User: Which surface does this nanobody cover on its target, a ketopantoate reductase C-terminal domain-containing protein from an unclassified Bradyrhizobium?

Target: TANIDGVQWGKLIVNLNNALNALSNIPLRQQLAQRGWRQLFADQMAEGLAAVRAEGIAPVSPTPLPSSWMPHLLRLPDTLFGMLLGRTMKIDPEARSSMWEDLQRRRRTEIDYLQGVITAIADRRGLEAPLSRRIIALIRKAEADGKGSPGLTPEQIRAASS

Starting nanobody: QVQLVESGGGLVQAGGSLRLSCAASGFTVSSGNMYWYRQAPGKEREWVAAILVFDGSTRYADSVKGRFTISRDNAKNTVYLQMNSLKPEDTAVYYCNVALYPVPFPVYEYWGQGTQVTVSA

This is the structural model for those sequences.
């Protein structure tokens, strides 16, 4: 029952980084090494967690860390985070998100089923989800442009008007 | 490079059983969260079962709980979905999916091509 919904939601919360990675045009490992990207991801997660909790759902983390702890870990300084990252990074250092692949192949992304879910809840529940809306707008622009990832920085994403 | 190949689908009478296999290459099945999804014609893809890497726990959608069992064989680098007491409503293309979480953060997902399961009345 709740565990079934919680599993899907826990996966969604972590997957919110797919759009950020797609916009960044850098590998996931390189993205996570930079505090600017981790802070943006943490802010995105906070919007997602607020929405999921407004729906009355306790997400089941796909990782050893509870979903509620993840934004705090992400906000740590690079030195502390790097100590944690080095333990478990067995993935290809050139690895990128599936959404980045969609942009490169000029395919429609799954943004509506990720950040779009967050904004839909926010609309129904009267919550603010400004970062989610901004990321949707940026991804939709990248889809329309058909030139793959725009290679944005965290500062450019924060400065973008939606 | 990561590949997932499903097999074991087919036609079976209601009440019957099938065992789906998902052979993995390019990663170790014990290092990723493994999922089964299904998609019936005209319907959205839905989650069916998961086996999570961090604690080895298994989880199931309510519609299949008690009837389906996910398992893995690390020596064969393969994940299974044992489907018992099949119903016509279980008719769908079944997809294997892996999500890789190198630290408690971001996800790579890879999908197999799917295997058809048809359950006749």
């Amino acid at each position: 029952t709740a565990n079934i919904d919680g599993v899907q939601w826990g996966k969604l919360i972590v997957n919110l980084n797919n759009a950020l990675n797609a916009l960044s045009n850098i590998p996931l490992r390189q993205q996570l090494a930079q505090r600017g990207w981790r802070q943006l991801f943490a802010d995105q997660m906070a919007e997602g967690l607020a929405a999921v909790r407004a729906e009355g759902i306790a997400p089941v983390s796909p990782t050893p860390l509870p979903s509620s702890w993840m934004p705090h870990l992400l906000r740590l300084p690079d030195t502390l985070f790097g100590m944690l990252l080095g333990r478990t990074m067995k993935i290809d250092p050139e690895a990128r998100s599936s959404m980045w692949e969609d942009l490169q192949r000029r395919r429609r992304t799954e943004i509506d089923y990720l950040q779009g879910v967050i904004t839909a809840i926010a609309d129904r529940r009267g919550l603010e989800a400004p970062l989610s809306r901004r990321i949707i707008a940026l991804i939709r622009k990248a889809e329309a442009d058909g030139k793959g990832s725009p290679g944005l920085t965290p500062e450019q994403i924060r400065a973008a008007s939606s | 490079q990561v590949q997932l190949v499903e097999s074991g689908g087919g036609l079976v009478q209601a009440g019957g059983s099938l065992r789906l296999s998902c052979a993995a290459s390019g990663f170790t099945v014990s290092s990723g969260n493994m999922y089964w999804y299904r998609q019936a014609p005209g319907k959205e893809r839905e989650w069916v079962a998961a086996i999570l890497v961090f604690d080895g726990s298994t989880r199931y959608a309510d519609s299949v709980k008690g009837r389906f069992t996910i398992s893995r064989d690390n020596a064969k680098n393969t994940v299974y979905l044992q489907m018992n007491s099949l119903k016509p409503e279980d008719t769908a293309v079944y997809y294997c999916n892996v999500a890789l979480y190198p630290v408690p953060f971001p996800v790579y997902e890879y999908w197999g091509q799917g295997t058809q399961v048809t359950v006749s009345a």

Advisor: It covers a helix bearing target V7, Q8, K11 and V14, the loop from P62 to L65, and a hydrophobic patch that includes M70, L73, L74, F81, L85 and I91. The binder's CDR3 reaches into that patch, while CDR1, CDR2 and the framework help cover the helix and loop. Numbering runs sequentially along each chain, without an antibody scheme. All structures and outcomes here are computed, not measured.

User: What does F105Y do in the binder's CDR3?

Advisor: It is predicted to bind worse, so the starting sequence remains the working design. Binder F105 nestles among target M70, L73, L74 and F81, whereas the mutant has no reliable placement. Burying a hydroxyl among these nonpolar side chains is probably costly.

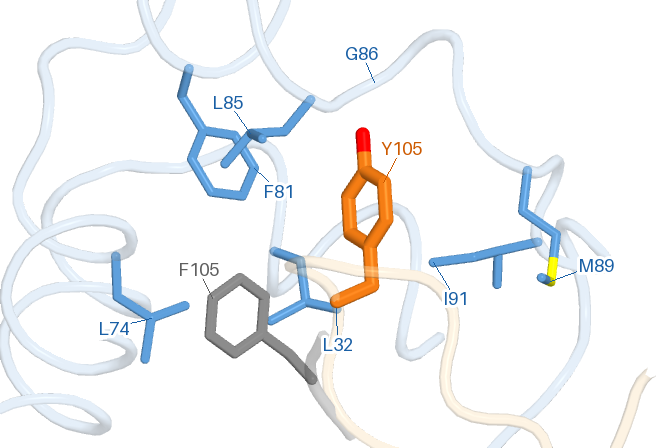
F105Y near target L74, F81 and L85, with the old side chain gray, the new one orange and target residues blue. These views use one predicted model apiece and draw its polar contacts as dashes; only those that persist from model to model count as bonds in the text.

User: And N33D, in CDR1?

Advisor: This mutation scores below the working design and is dropped. Binder N33 hydrogen-bonds to the backbone of target P62, and with aspartate the binding mode becomes uncertain. A likely reason is that an amide can donate a hydrogen bond to a backbone carbonyl, while a carboxylate cannot.

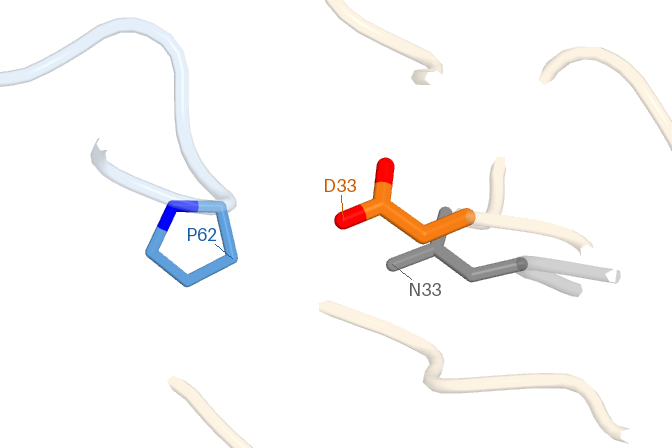
N33D beside target P62.

User: What about P102K/V107H in CDR3?

Advisor: The pair is predicted to be deleterious and is not kept. Binder P102 rests against target M89 and I91, and binder V107 grazes target L28. The mutant cannot be placed with confidence. Polar side chains may suit these greasy neighbors poorly, but either mutation could be responsible.

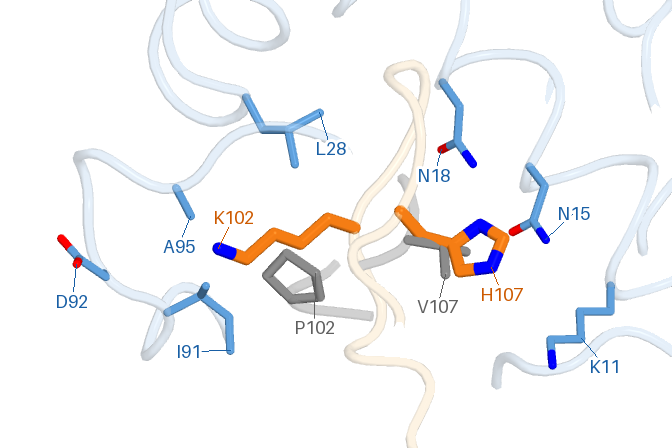
P102K/V107H laid onto the earlier design's pose, near target L28 and I91.

User: How does F105K fare?

Advisor: It is less likely to bind, by the model, and F105 stays. No dependable pose emerges once a charge replaces the ring. Since tyrosine also does worse, the target pocket around L74 and F81 seems to prefer a wholly nonpolar occupant.

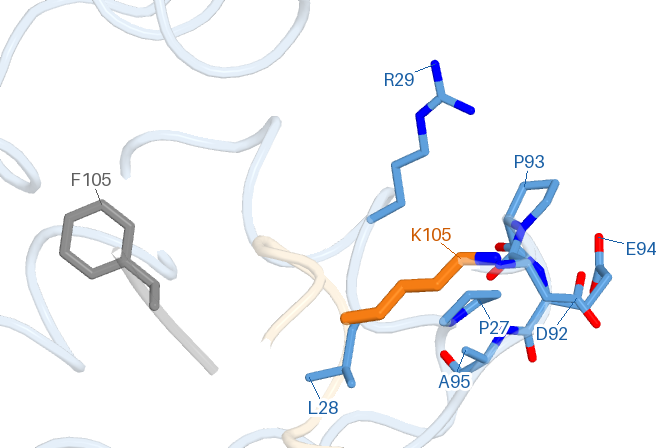
F105K laid onto the earlier design's pose, with target L28, R29 and D92.

User: Does V107L change anything?

Advisor: It is predicted to be neutral, so valine remains. Where binder V107 only brushes target L28, the longer leucine reaches target N17, L32 and F41. Meanwhile binder P104 loses touch with target L65, which may offset the added packing.

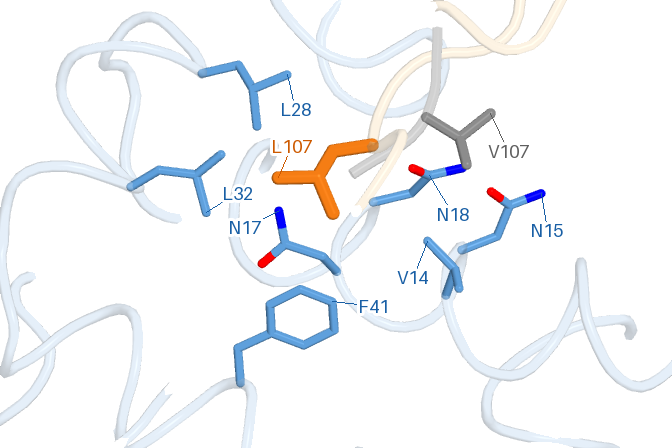
V107L among target N17, L28, L32 and F41.

User: What happens with V29F in CDR1?

Advisor: It is predicted to bind better and joins the working design. Neither side chain contacts the target steadily. Elsewhere, binder Y108 leaves target R96 and S97, moving its hydrogen bond from the backbone of R96 to that of D92. An indirect effect on loop shape is possible, but the contacts do not explain the gain.

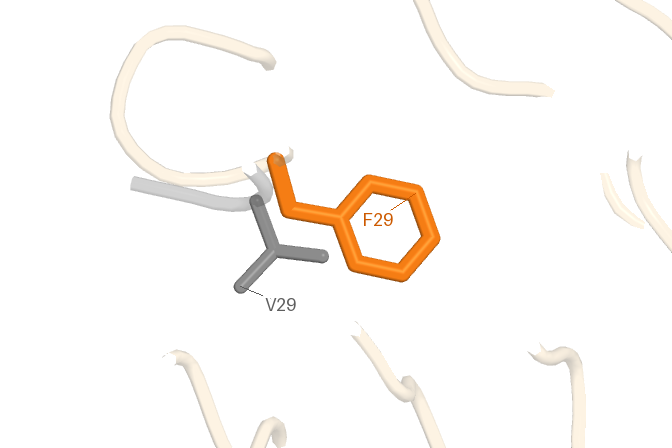
V29F, with no target residue close enough to be drawn.

User: And Y108N in CDR3?

Advisor: This step scores about level with the working design and is not adopted. Binder Y108 lies against target L28, I91 and A95 and bonds to the D92 backbone, while asparagine merely skims A95. Other shifts may compensate: binder Y101 gains a hydrogen bond to target N15, and binder P106 trades target L32 for V14.

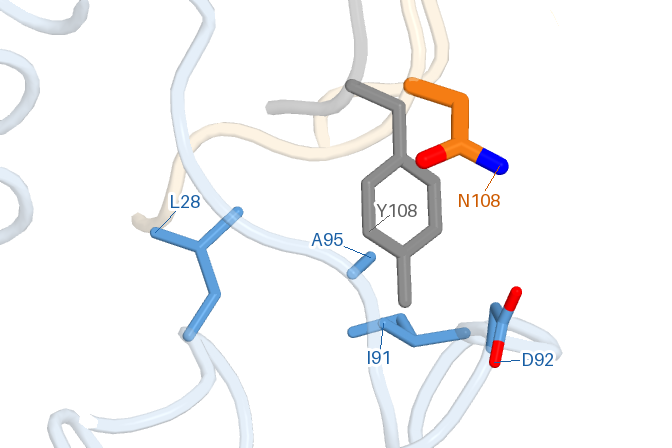
Y108N beside target L28, I91, D92 and A95.

User: What does Y35N/N97S do?

Advisor: It is predicted to bind far worse and is discarded. Both binder positions engage target K11, Y35 from CDR1 by packing and N97 from CDR3 by a hydrogen bond. The mutant has no trustworthy pose. Shorter side chains may leave the lysine poorly held, though this step cannot divide the blame.

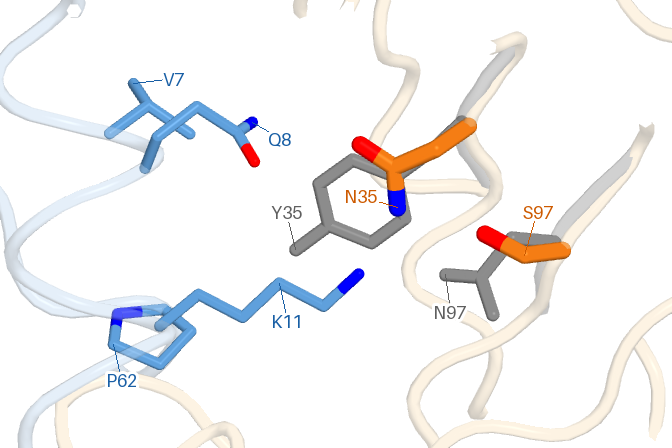
Y35N/N97S laid onto the earlier design's pose, near target Q8 and K11.

User: How about P106A in CDR3?

Advisor: It scores far above the working design, which now becomes V29F/P106A. Binder P106 leans on target L32, whereas alanine only lightly meets V14, L32 and I91. The gains appear nearby: binder V103 reaches target I91, binder F105 adds target L65, and binder E109 hydrogen-bonds to target N15. Removing proline's backbone constraint plausibly lets the loop settle more closely.

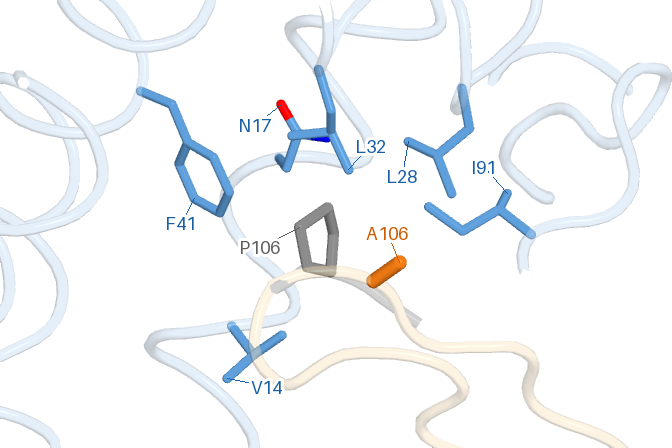
P106A near target V14, L32 and I91.

User: What is the effect of Y35F?

Advisor: It is predicted to be strongly deleterious, so tyrosine stays. Without its hydroxyl, the ring contacts target V7 and Q8 instead of K11. Binder Y37, V103 and P104 also lose their packing against target Q8, I91 and T63, respectively. The hydroxyl may help orient the ring beside the charged lysine.

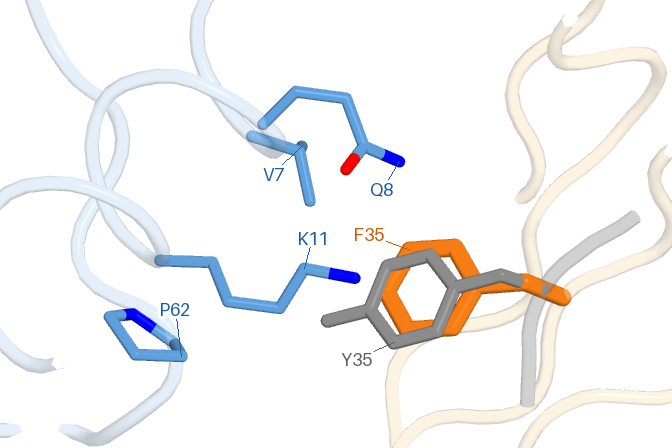
Y35F beside target V7, Q8 and K11.

User: And R59S/A99I?

Advisor: By the model, this pair is far less likely to bind, and it is left out. Binder R59 in CDR2 lies against target V7, and binder A99 in CDR3 just reaches target K11. The mutant's placement is unresolved. Serine might uncover V7, or isoleucine might crowd K11, but neither effect is isolated.

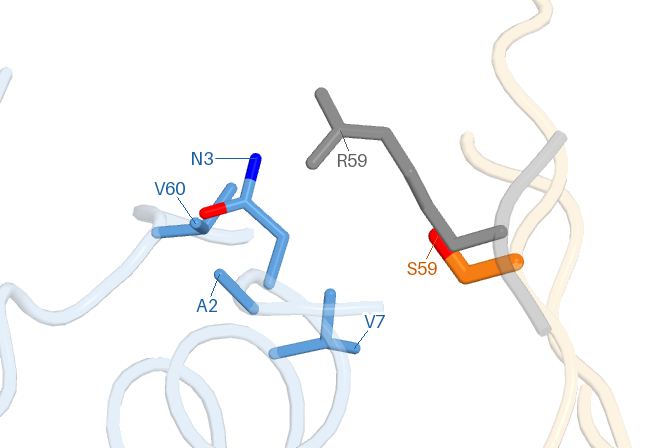
R59S near target V7 and V60.

User: What comes of S31T/Y108F?

Advisor: The pair is predicted to be beneficial, and both mutations enter the working design. Binder position 31 in CDR1 makes no lasting target contact either way. At binder 108, phenylalanine gives up the hydrogen bond to the target D92 backbone, keeps A95 and adds L28 and I91. Binder V103 loses target I91, and binder F105 loses target L32. A better nonpolar fit at 108 is plausible, although T31 may contribute.

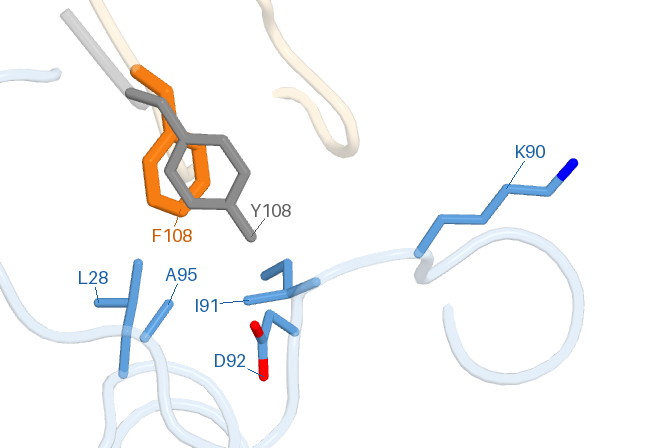
Y108F among target L28, I91, D92 and A95.

User: How does Y35M/P104I compare?

Advisor: It scores far below the working design and is set aside. Methionine only grazes target V7 and K11, while isoleucine in CDR3 keeps proline's contact with target T63 but loses L65. Binder N33 loses its bond to target P62, and the framework's Y37 and W47 stop packing against target Q8 and V7. Either mutation could contribute to this loosening.

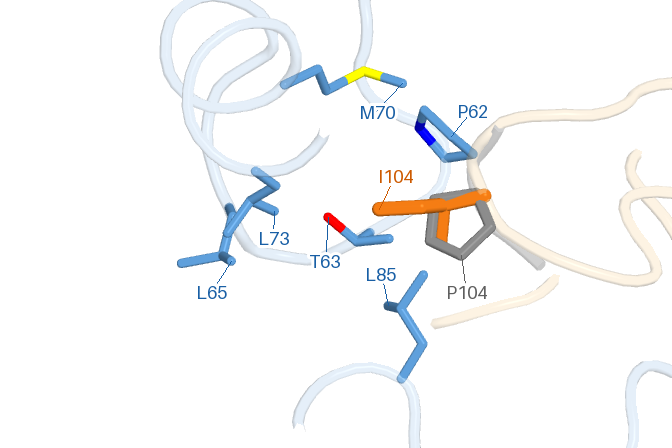
P104I near target T63 and L65.

User: What about Y35N alone?

Advisor: It is predicted to bind worse, and Y35 is retained. Asparagine hydrogen-bonds to target Q8 instead of lying against K11, and binder N33, Y37 and W47 lose the same contacts as in the previous step. Tyrosine apparently helps seat this whole face, a role the new hydrogen bond does not replace.

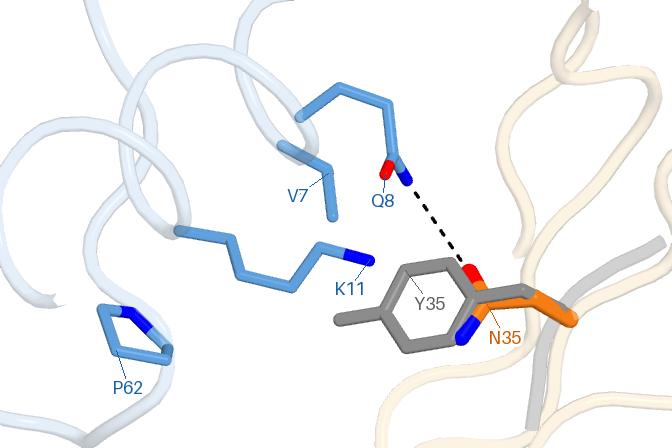
Y35N beside target Q8 and K11.

User: And P102L/F108L?

Advisor: This combination is less likely to bind, by the model, and is not carried forward. Binder L102 keeps proline's contact with target I91, but binder L108 loses I91 while holding L28 and A95. Binder F105 regains target L32, and binder V107 loses target V14. Both replacements are hydrophobic, so shape or loop rigidity may matter at one or both sites.

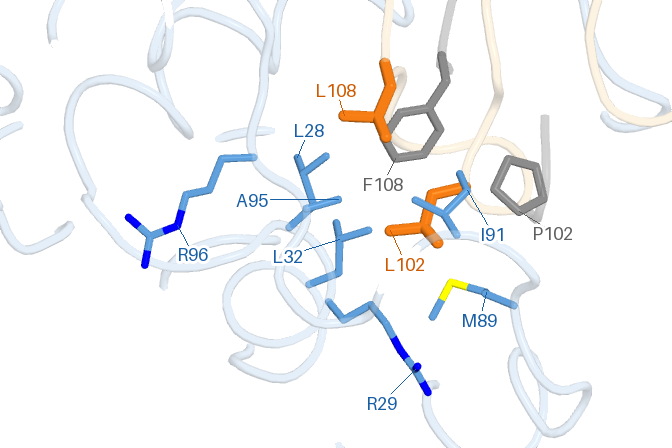
P102L/F108L near target L28, I91 and A95.

User: What does F54K/P102K do?

Advisor: It is predicted to be deleterious, leaving the working design unchanged. In CDR2, binder F54 spans target P62, T63 and P64. Lysine there gives up P62 and hydrogen-bonds to the S61 backbone. Binder K102 scarcely reaches target I91, which binder F108 also loses, though F105 picks up target L32. Reduced nonpolar packing from either mutation could explain the decline.

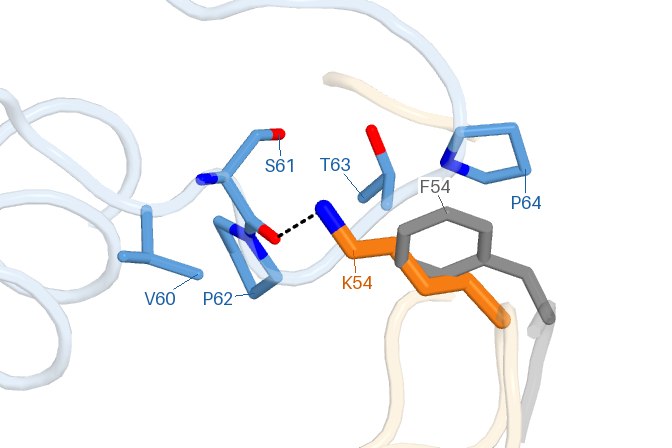
F54K along target S61, P62, T63 and P64.

User: How does N33D/F108L fare?

Advisor: It is predicted to bind far worse and is rejected. Binder D33 loses the bond to the target P62 backbone, and binder L108 only skims target L28, A95 and R96. Binder Y37 and W47 lose packing against target Q8 and V7. New contacts, including a salt bridge from binder R45 to target E110, evidently do not compensate. The result fits the earlier cost of N33D alone, without clearing F108L.

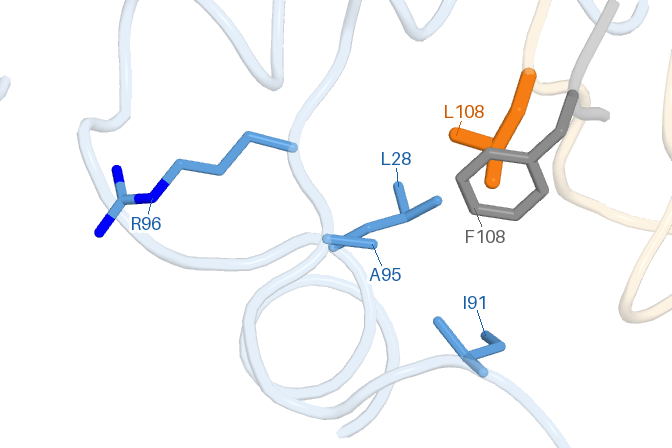
F108L beside target L28, I91, A95 and R96.

User: And F54V/F108Q?

Advisor: This step scores far below the working design and is not kept. Binder V54 holds only target P64, losing P62 and T63. Binder Q108 leaves target L28 and I91 for glancing contact with D92 and A95, and binder V107 loses target V14. Since asparagine at 108 is neutral in an earlier background, the loss cannot simply be pinned on polarity there.

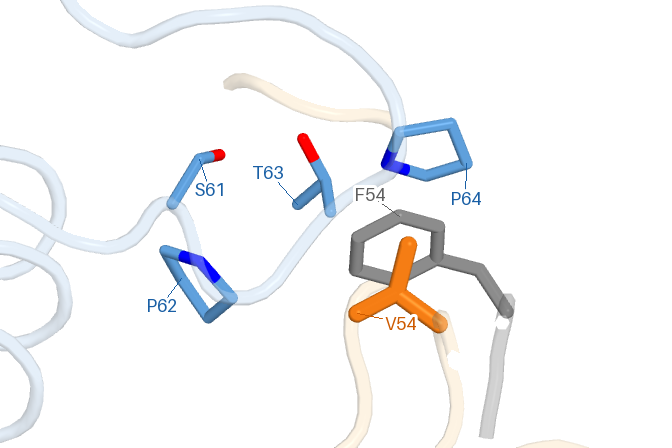
F54V beside target P62, T63 and P64.

User: Which design comes out best overall?

Advisor: V29F/S31T/P106A/Y108F is predicted to bind far better than the start, with a confidently modelled interface.

Its sequence is: QVQLVESGGGLVQAGGSLRLSCAASGFTFSTGNMYWYRQAPGKEREWVAAILVFDGSTRYADSVKGRFTISRDNAKNTVYLQMNSLKPEDTAVYYCNVALYPVPFAVFEYWGQGTQVTVSA

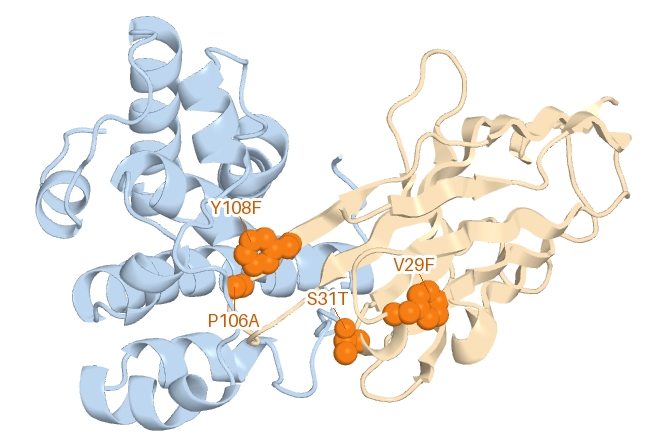
The final complex, with the target pale blue, the binder pale orange and the side chains of V29F/S31T/P106A/Y108F as orange spheres.

User: What does this target want from a binder?

Advisor: The predictions favor a polar network around target K11, flanked by hydrophobic packing. Binder Y35 lies against that lysine, Y37 and N97 hydrogen-bond to it, and E109 supplies a salt bridge, while W47 and R59 cover target V7. At the target's P62 loop, they favor an amide at binder 33 and, on evidence from paired mutations only, an aromatic ring at 54.

In CDR3, they favor phenylalanine at 105 for the pocket around target L74 and F81, and alanine over proline at 106. Binder F108 appears to suit target L28, I91 and A95, though its predicted benefit is not separated from that of T31. Away from the interface, they prefer phenylalanine to valine at binder 29.

They argue against a hydroxyl or positive charge at binder 105, aspartate at 33, and replacing Y35, even with phenylalanine. Every pair that replaces binder P102 or P104 also scores lower, so those prolines are safer kept.